Scientist: The target is a DUF6673 domain-containing protein from Lachnospiraceae, possibly just one domain of it: MSRWKFGKFEAEVDFTDADFMDALEEAQKELADRSMEIPKVGKKSDIIRAQVGCFAQFFDHIFGPGTSEKMYEGRASLELAIQSAESFSRFGEQEGRRMDDSYSKYYVNRNRQQRRSSPKGQSHNR

The starting binder is a nanobody: EVQLVESGGGLVQAGGSLRLSCVASGIKIRKRQNAWYRQPPGNERDWVATIGSVNKIYADSVKGRFTVSRDNAKNTLYLQMNSLEPEDTATYYCWDYKLDIWGQGTLVTVSS

Structure prediction before any mutation:
Amino acid sequence: MSRWKFGKFEAEVDFTDADFMDALEEAQKELADRSMEIPKVGKKSDIIRAQVGCFAQFFDHIFGPGTSEKMYEGRASLELAIQSAESFSRFGEQEGRRMDDSYSKYYVNRNRQQRRSSPKGQSHNR
Amino acid sequence: EVQLVESGGGLVQAGGSLRLSCVASGIKIRKRQNAWYRQPPGNERDWVATIGSVNKIYADSVKGRFTVSRDNAKNTLYLQMNSLEPEDTATYYCWDYKLDIWGQGTLVTVSS
């Protein structure tokens, strides 16, 4: 497990935990669905709040209530929300790489017979 | 039948402590997302604390005073409340994310 931080929020995250990965997949589907329902026309502040709300609901889904409140500290800023999504994406990529490297060190036959590879065919995380 | 049952509320003086319990039946609470909410008299239900599989989060108003925990063997969620203030007076509810179910609530009254 490694620690991810954004704003006042921090959490230990285990991308090898099946229950966490199930929640992440569900949250990604909900984010995609909700993002498609955001009005394209209307008061700009309402559209921004809806957009930020989609990101807030995504993080509250995977980490629980209170997460986005700690992350955004009550601000409805689309730039901040996008930064949080980018931060989490970078963290996930880094953790996937770290776990792949760790796994290959403990797989003796693999070290002598295989090229470095990702276990991406078995993960629900994109 | 899945149920959540809160207990441990009562009257306490400011500065005092209480420990709330939420006993689950019909499900195992191990690794689940659970939360405590509170509803002050005449107000909306406010989030207090969350416990997930590995993480705990607290509202700013209770951070450092309240601790959420889980006893998997007893299938029970706890909220330890210390340094209570009159503003903590509320009905406290436990909640399960996956089933979106609530307990009946337990009243906490903090007197000055």

Where do they meet?

Colleague: The structures and binding effects here are all computed, and none is a measurement. Numbering runs sequentially along each chain, with no antibody scheme.

The binder's CDR2 lies by a target strand, with Val54 against Met1 and Glu12, Asn55 against Ala11, and Ile57 between Phe9 and the helical Thr67 and Lys70. The target's loop residue Pro65 is surrounded by the binder's Tyr37, Trp47, Thr50 and Trp95. The binder's Asp60 forms salt bridges with the target's Lys8 and Lys70. We'll call the best design so far the parent.

Scientist: Tell me whether Gln33Ser/Asn55Leu affects how the binder binds the target.

Colleague: It seems to: predicted binding weakens sharply. In the parent, Gln33 in CDR1 hydrogen-bonds to the backbone of the target's His61 and Gly64, and Asn55 to that of Glu12. Serine has less reach, and leucine's side chain cannot hydrogen-bond. The variant has no reliable placement, and the two effects can't be separated here.

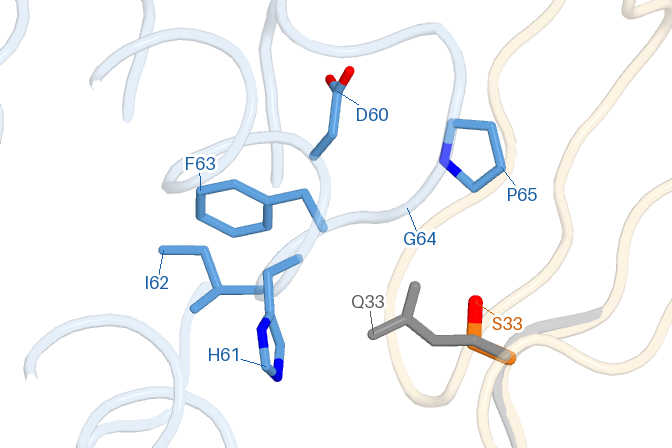
Gln33Ser on the parent's pose near target His61 and Gly64, with the old side chain gray, the new one orange and target residues blue. Only one of the repeated predictions is pictured each time, with dashes for its possible hydrogen bonds; only those that persist from model to model count as bonds in the text.

Scientist: Suppose someone swaps in Gly52Asn/Val54Gly/Ile57Tyr, all in CDR2. Is that an upgrade?

Colleague: No, a predicted downgrade. Gly52 has no steady contact to lose, but Val54 gives up the side chain touching the target's Met1 and Glu12, while a larger ring replaces Ile57 beside Phe9. With no dependable pose, I can't single out a cause.

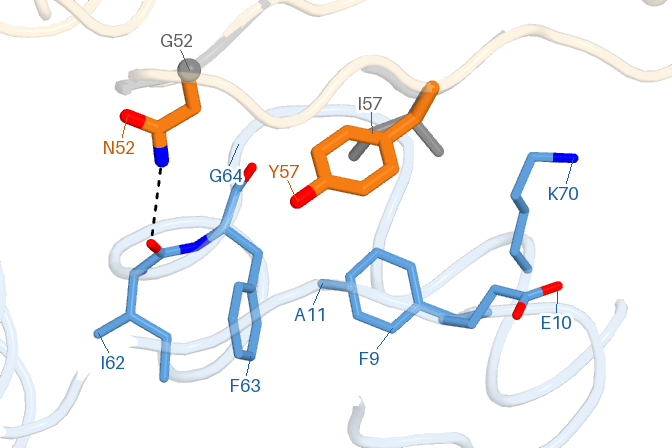
Ile57Tyr and Gly52Asn, with target Phe9, Ala11, Phe63 and Lys70.

Scientist: Estimate whether Asn55Leu alone improves, impairs or maintains binding.

Colleague: It likely impairs it, heavily. Leucine is close to asparagine in size but lacks the amide that bonds to the target's Glu12 backbone, and the complex becomes uncertain. I infer that this particular parent relies on that bond.

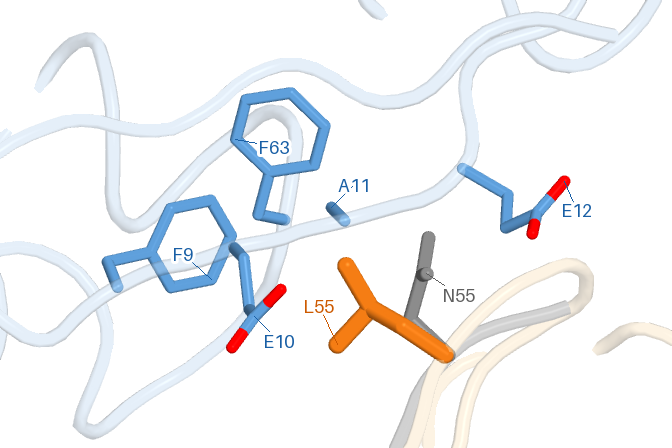
Asn55Leu on the parent's pose, near target Ala11 and Glu12.

Scientist: Does Ile57Trp/Trp95Met affect binding?

Colleague: It seems to: modelled binding is far weaker. Tryptophan needs much more room than Ile57 takes among the target's Phe9, Thr67 and Lys70. In CDR3, methionine removes the flat ring that Trp95 rests against Pro65. Either could matter, but no clear pose emerges to tell us.

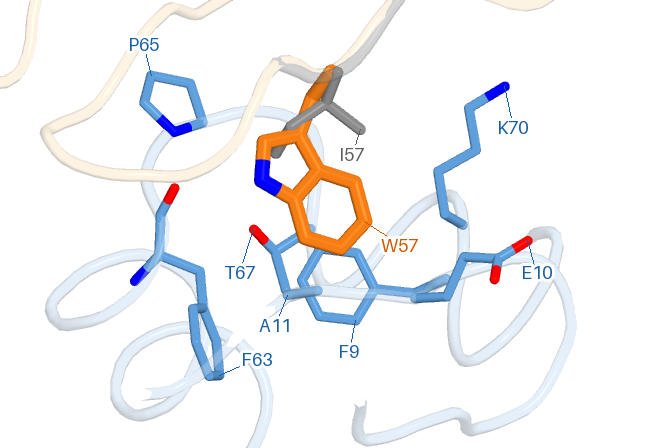
Ile57Trp on the parent's pose, near target Phe9, Thr67 and Lys70.

Scientist: Would Tyr58Arg be an upgrade?

Colleague: No, a large predicted downgrade, with no trustworthy placement. Tyr58 in CDR2 bonds to the target's Lys70 through its backbone, which arginine also has, so the contacts don't explain this result.

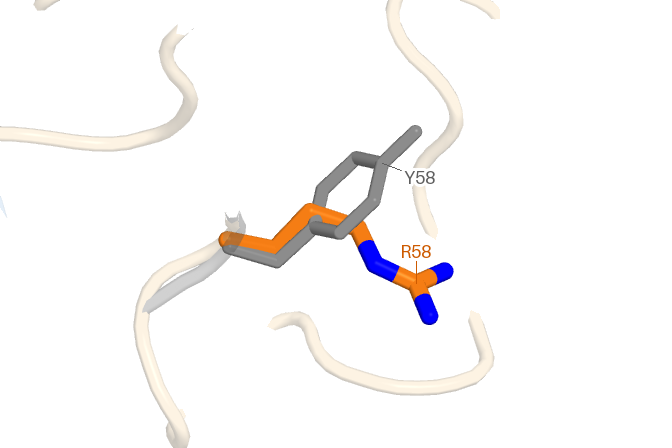
Tyr58Arg on the parent's pose, with no target residue close enough to draw.

Scientist: What's your estimate for Ala35Leu?

Colleague: It likely impairs binding severely. Ala35 in CDR1 only grazes the target's Pro65, and the leucine variant finds no settled position. Several binder side chains already surround that proline, so there may be no space for a bigger one.

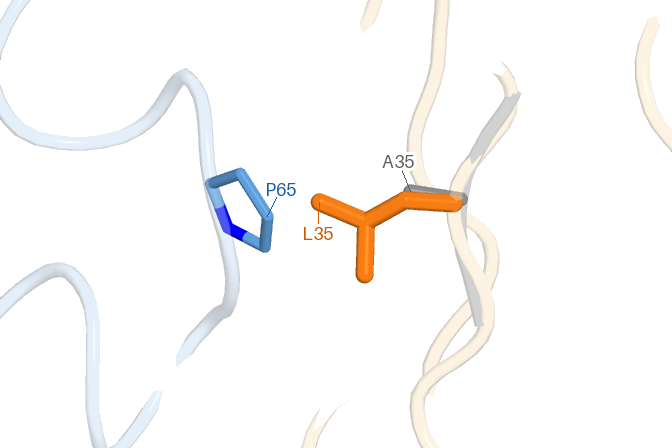
Ala35Leu on the parent's pose, beside target Pro65.

Scientist: Tell me whether Asn55Leu/Tyr97Asp changes binding.

Colleague: It seems to: predicted binding falls steeply. Tyr97 in CDR3 both touches and hydrogen-bonds to the target's His61, and aspartate is much shorter and charged. The pose is unresolved, but Asn55Leu does that alone in this parent, so we learn little about the aspartate.

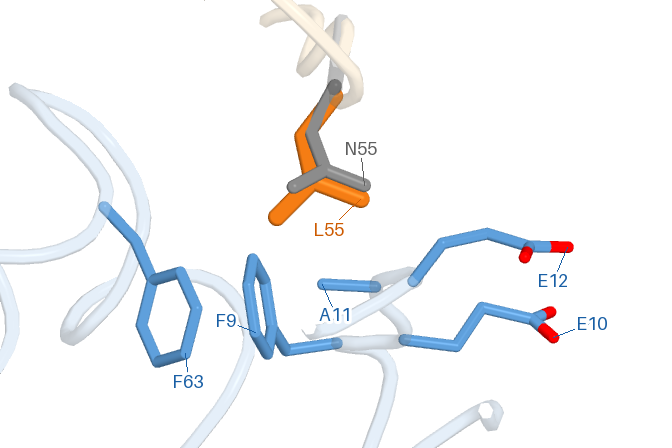
Asn55Leu on the parent's pose, near target Phe9, Ala11 and Glu12.

Scientist: Suppose we take Lys31Arg/Ile57Gln/Tyr58Trp. An upgrade?

Colleague: No, a major downgrade in the prediction. Lys31 in CDR1 brushes the target's Asp17 and Asp19, and arginine keeps its charge. Glutamine puts a polar group where Ile57 meets Phe9, and tryptophan enlarges the residue whose backbone holds Lys70. Without a credible complex, their shares are unknown.

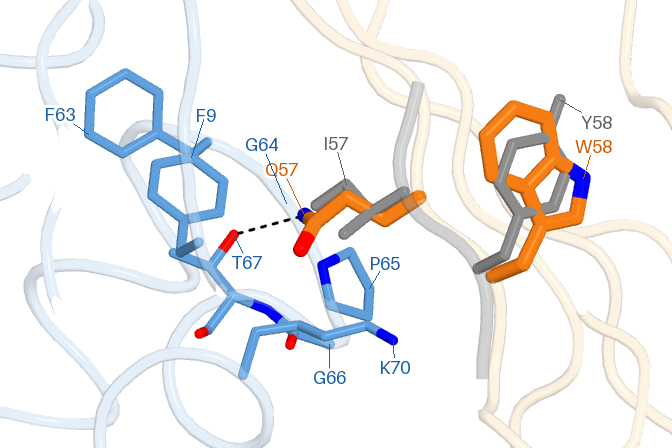
Ile57Gln and Tyr58Trp, with target Phe9, Thr67 and Lys70.

Scientist: Estimate whether Asn55Tyr improves, impairs or maintains binding.

Colleague: It likely impairs it greatly, leaving no dependable pose. A long ring replaces the small amide beside the target's Ala11. In this parent, it probably can't reproduce the hydrogen bond to the Glu12 backbone.

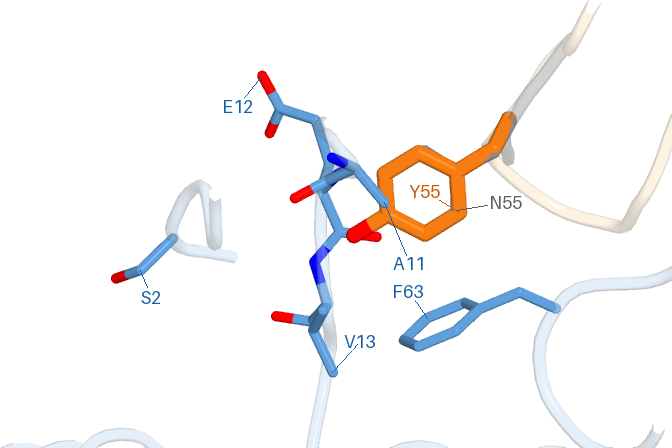
Asn55Tyr on the parent's pose, near target Ala11, Glu12 and Val13.

Scientist: Tell me whether Gln33Leu/Val54Gly affects binding.

Colleague: It seems to: predicted binding improves, and this becomes the parent. Leu33 trades glutamine's hydrogen bonds for packing against the target's Phe63 and Gly64. Gly54 loses valine's contacts but forms a backbone-to-backbone hydrogen bond with Glu12, perhaps because glycine lets the loop bend closer.

The binder's Asn55 switches its bond from the Glu12 backbone to that of Phe63 and now touches Phe9. Its Ile57 reaches Gly66, while its Asp60 loses the salt bridge to Lys8. Neither substitution can take sole credit.

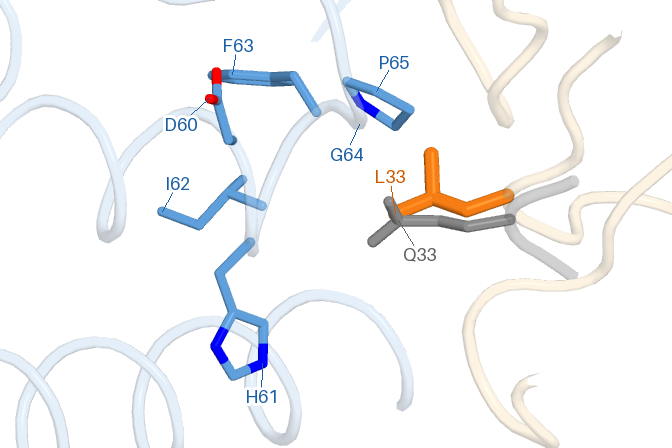
Gln33Leu beside target His61, Phe63 and Gly64.

Scientist: Suppose someone adds Ile29Phe/Asn55Leu. Is that an upgrade?

Colleague: Yes, a predicted upgrade, and both carry forward. The pose shifts, and Leu55 lies against the target's Phe63 in place of asparagine's hydrogen bond and its contacts with Phe9 and Ala11. The target's Asp19 gains a salt bridge from the binder's Arg30 and packing from Lys31 and Ser53. Lost are the binder's Lys31 bridge to Asp17, its Leu33 packing with Gly64 and its Trp47 packing with Pro65.

Position 29 in CDR1 has no steady contact either way, so its role is unexplained. Asn55Leu is costly in the starting binder, which suggests that its effect depends on the surrounding residues.

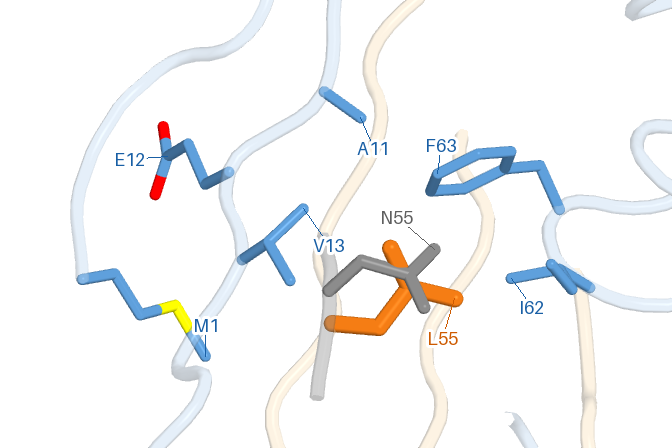
Asn55Leu near target Val13, Ile62 and Phe63, with the old binder laid onto the new pose.

Scientist: And your estimate for Leu55Phe?

Colleague: It likely improves binding, giving us a new parent. Where leucine meets only the target's Phe63, phenylalanine reaches Val13, Phe20, Ile62 and Phe63. The binder's Ile57 loses contact with Phe63, and its Trp95 with Pro65. This is a lone substitution, and the likely reason for the gain is that a broad, nonpolar ring fills that hydrophobic pocket more fully.

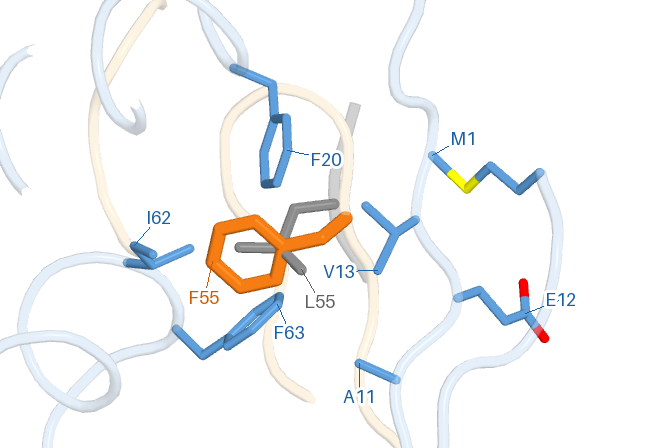
Leu55Phe among target Val13, Phe20, Ile62 and Phe63.

Scientist: Does Leu33Tyr/Gly54His/Tyr97Lys affect binding?

Colleague: It seems to: modelled binding drops a long way. In the parent, Leu33 just skims the target's Phe63, Gly64 and Pro65, Gly54 pairs backbones with Asp14, and Tyr97 leans on Pro65. The variant adds bulk at the first two and replaces the third ring with a flexible, charged chain. Its placement is too uncertain to assign blame.

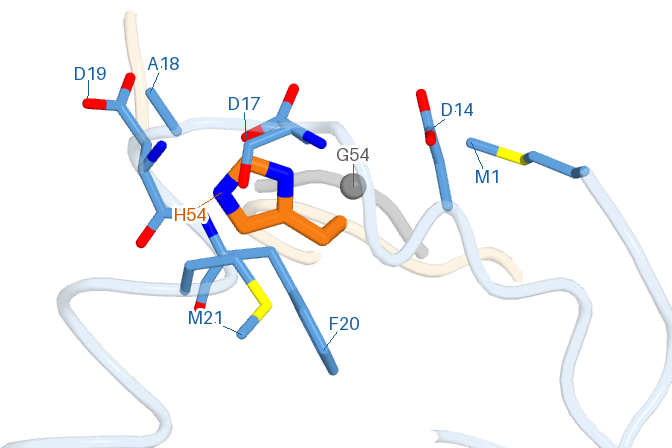
Gly54His on the parent's pose, near target Asp14, Asp17 and Phe20.

Scientist: Would swapping in Arg30Tyr/Ser53Asp be an upgrade?

Colleague: No, a large predicted downgrade. Both parent residues engage the target's Asp19, Arg30 by a salt bridge and Ser53 by packing. The variant sits differently, with Tyr30 making no steady contact and Asp53 hardly reaching Glu12. Removing a positive charge and adding a negative one plausibly suits this acidic patch poorly.

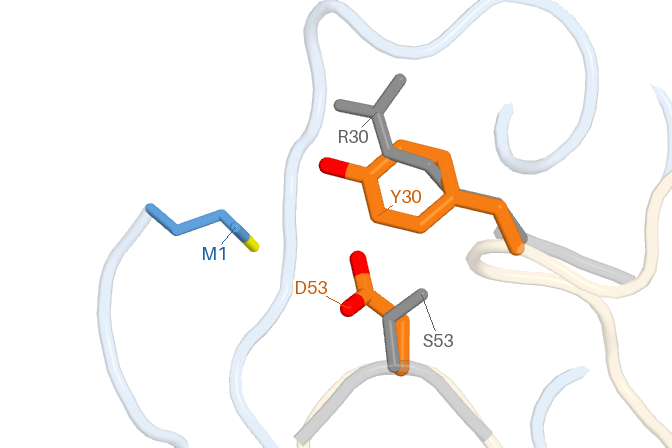
Ser53Asp and Arg30Tyr with target Met1, the old binder laid onto the new pose.

Scientist: Estimate whether Phe55Gln/Ile57Leu improves, impairs or maintains binding.

Colleague: It likely impairs it. In a different pose, Gln55 leaves the hydrophobic pocket, touches the target's Phe9 and Ala11, and bonds to the Phe63 backbone, much as asparagine does in an earlier parent. Leu57 keeps Phe9 but exchanges Ala11 for Gly66 and Thr67. I suspect the vacated pocket, though neither change is isolated.

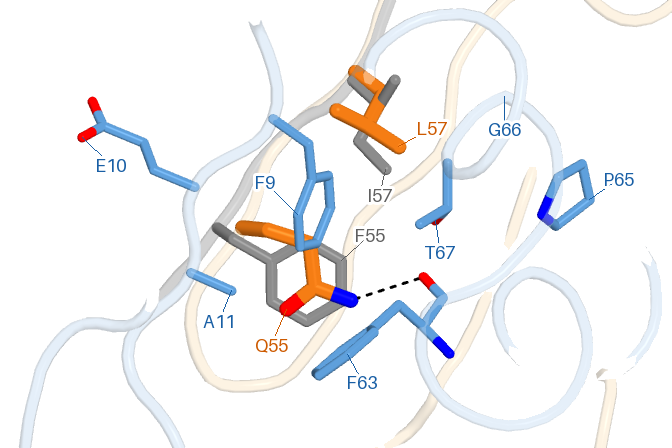
Phe55Gln and Ile57Leu near target Phe9, Ala11 and Phe63, with the old binder laid onto the new pose.

Scientist: Tell me whether Phe55Glu affects binding.

Colleague: It seems to: predicted binding is much weaker, with no convincing pose. Burying a carboxylate among the target's Val13, Phe20, Ile62 and Phe63 would strip away its water without offering a countercharge, which probably explains the loss.

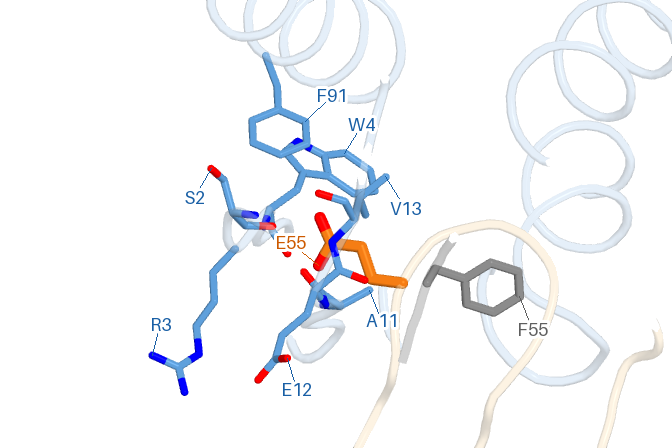
Phe55Glu on the parent's pose, near target Ala11, Glu12 and Val13.

Scientist: Suppose we use Arg30Met/Ser53Gly/Phe55Tyr. An upgrade?

Colleague: No, the prediction is a steep downgrade, in a different pose. Met30 and Gly53 both lose the target's Asp19, and Gly53 only grazes Glu12. Tyr55 gives up Val13, Phe20 and Ile62 to lie against Phe9, Ala11 and Phe63, bonding to the Phe63 backbone. Its hydroxyl may suit the pocket poorly, but the missing salt bridge could matter as much.

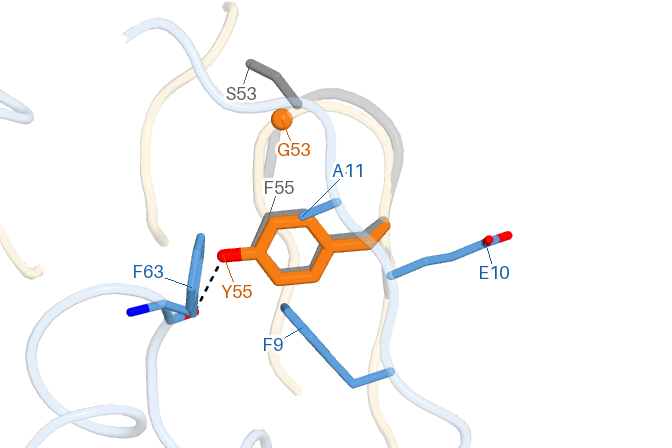
Phe55Tyr and Ser53Gly with target Phe9, Ala11 and Phe63, the old binder laid onto the new pose.

Scientist: What do you estimate for Gly54Ala?

Colleague: It likely impairs binding badly, and the placement becomes unreliable. Gly54 makes a backbone hydrogen bond with the target's Asp14. Although the starting pose accommodates valine here, this one may leave no room for a methyl group, or may need a backbone shape that favors glycine.

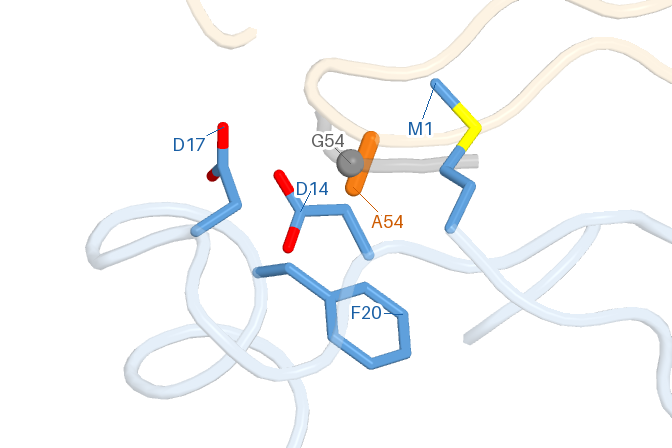
Gly54Ala near target Met1, Asp14, Asp17 and Phe20.

Scientist: Tell me whether Lys56Arg/Ile57Tyr/Tyr97Phe affects binding.

Colleague: It seems to: predicted binding improves, and all three are kept. Arg56 in CDR2 retains lysine's contact with the target's Met1 and its backbone pairing with Glu12, and adds packing and a salt bridge with Glu12. Tyr57 keeps Phe9 and Ala11, and also touches Phe63 and bonds to its backbone. Phe97 rests on Pro65 as tyrosine does. The new contacts point to positions 56 and 57, without isolating either. Ile57Tyr also appears in a weaker variant of the starting binder, so context may matter again.

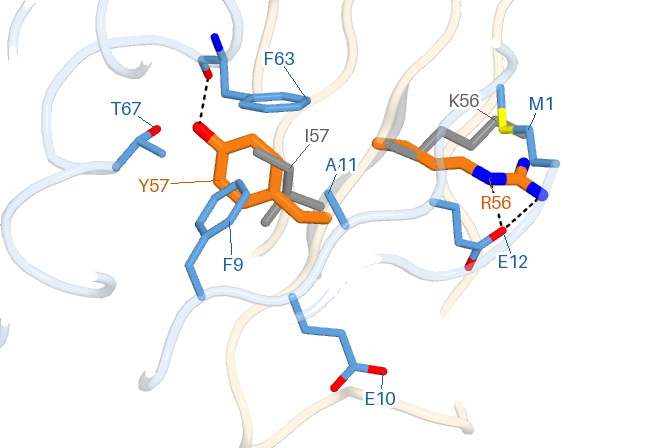
Ile57Tyr and Lys56Arg, with target Met1, Phe9, Glu12 and Phe63.

Scientist: Which design is best overall?

Colleague: That one, carrying Ile29Phe/Gln33Leu/Val54Gly/Asn55Phe/Lys56Arg/Ile57Tyr/Tyr97Phe. It is predicted to bind far better than the start, with a confidently modelled interface: EVQLVESGGGLVQAGGSLRLSCVASGIKFRKRLNAWYRQPPGNERDWVATIGSGFRYYADSVKGRFTVSRDNAKNTLYLQMNSLEPEDTATYYCWDFKLDIWGQGTLVTVSS

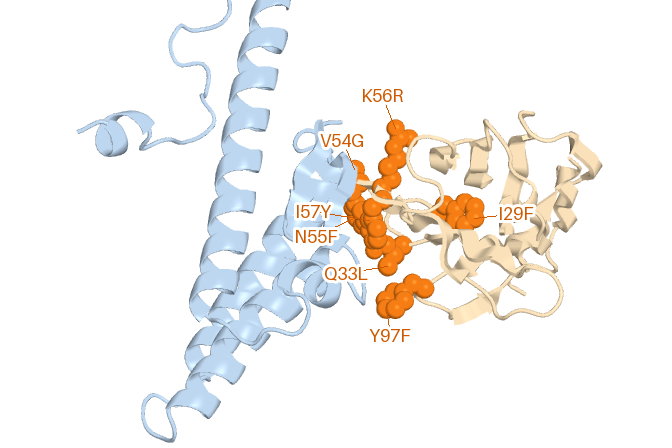
The whole final complex, with the target pale blue, the binder pale orange and side chains that differ from the start as orange spheres.

Scientist: So what does this target want from a binder?

Colleague: The predictions favor an interface centered on CDR2. Phenylalanine at 55 fills the pocket formed by the target's Val13, Phe20, Ile62 and Phe63. Glycine at 54 and arginine at 56 pair with the backbone at Asp14 and Glu12, and tyrosine at 57 covers Phe9, Ala11 and Phe63.

Around that core, they favor positive residues facing the target's acids: the binder's Arg30 with Asp19, Arg56 with Glu12 and framework Lys63 with Glu10. The binder's Lys31 and Ser53 also meet Asp19, and an aromatic ring at 97 rests on Pro65.

In this pose, they argue against a side chain at 54, a charge at 55 and, less certainly, a polar group at 55 or changes that give up Asp19. Leu35 and Arg58 fare poorly in the starting binder. Such preferences can move with the pose, so a substitution is best judged in the parent that will carry it.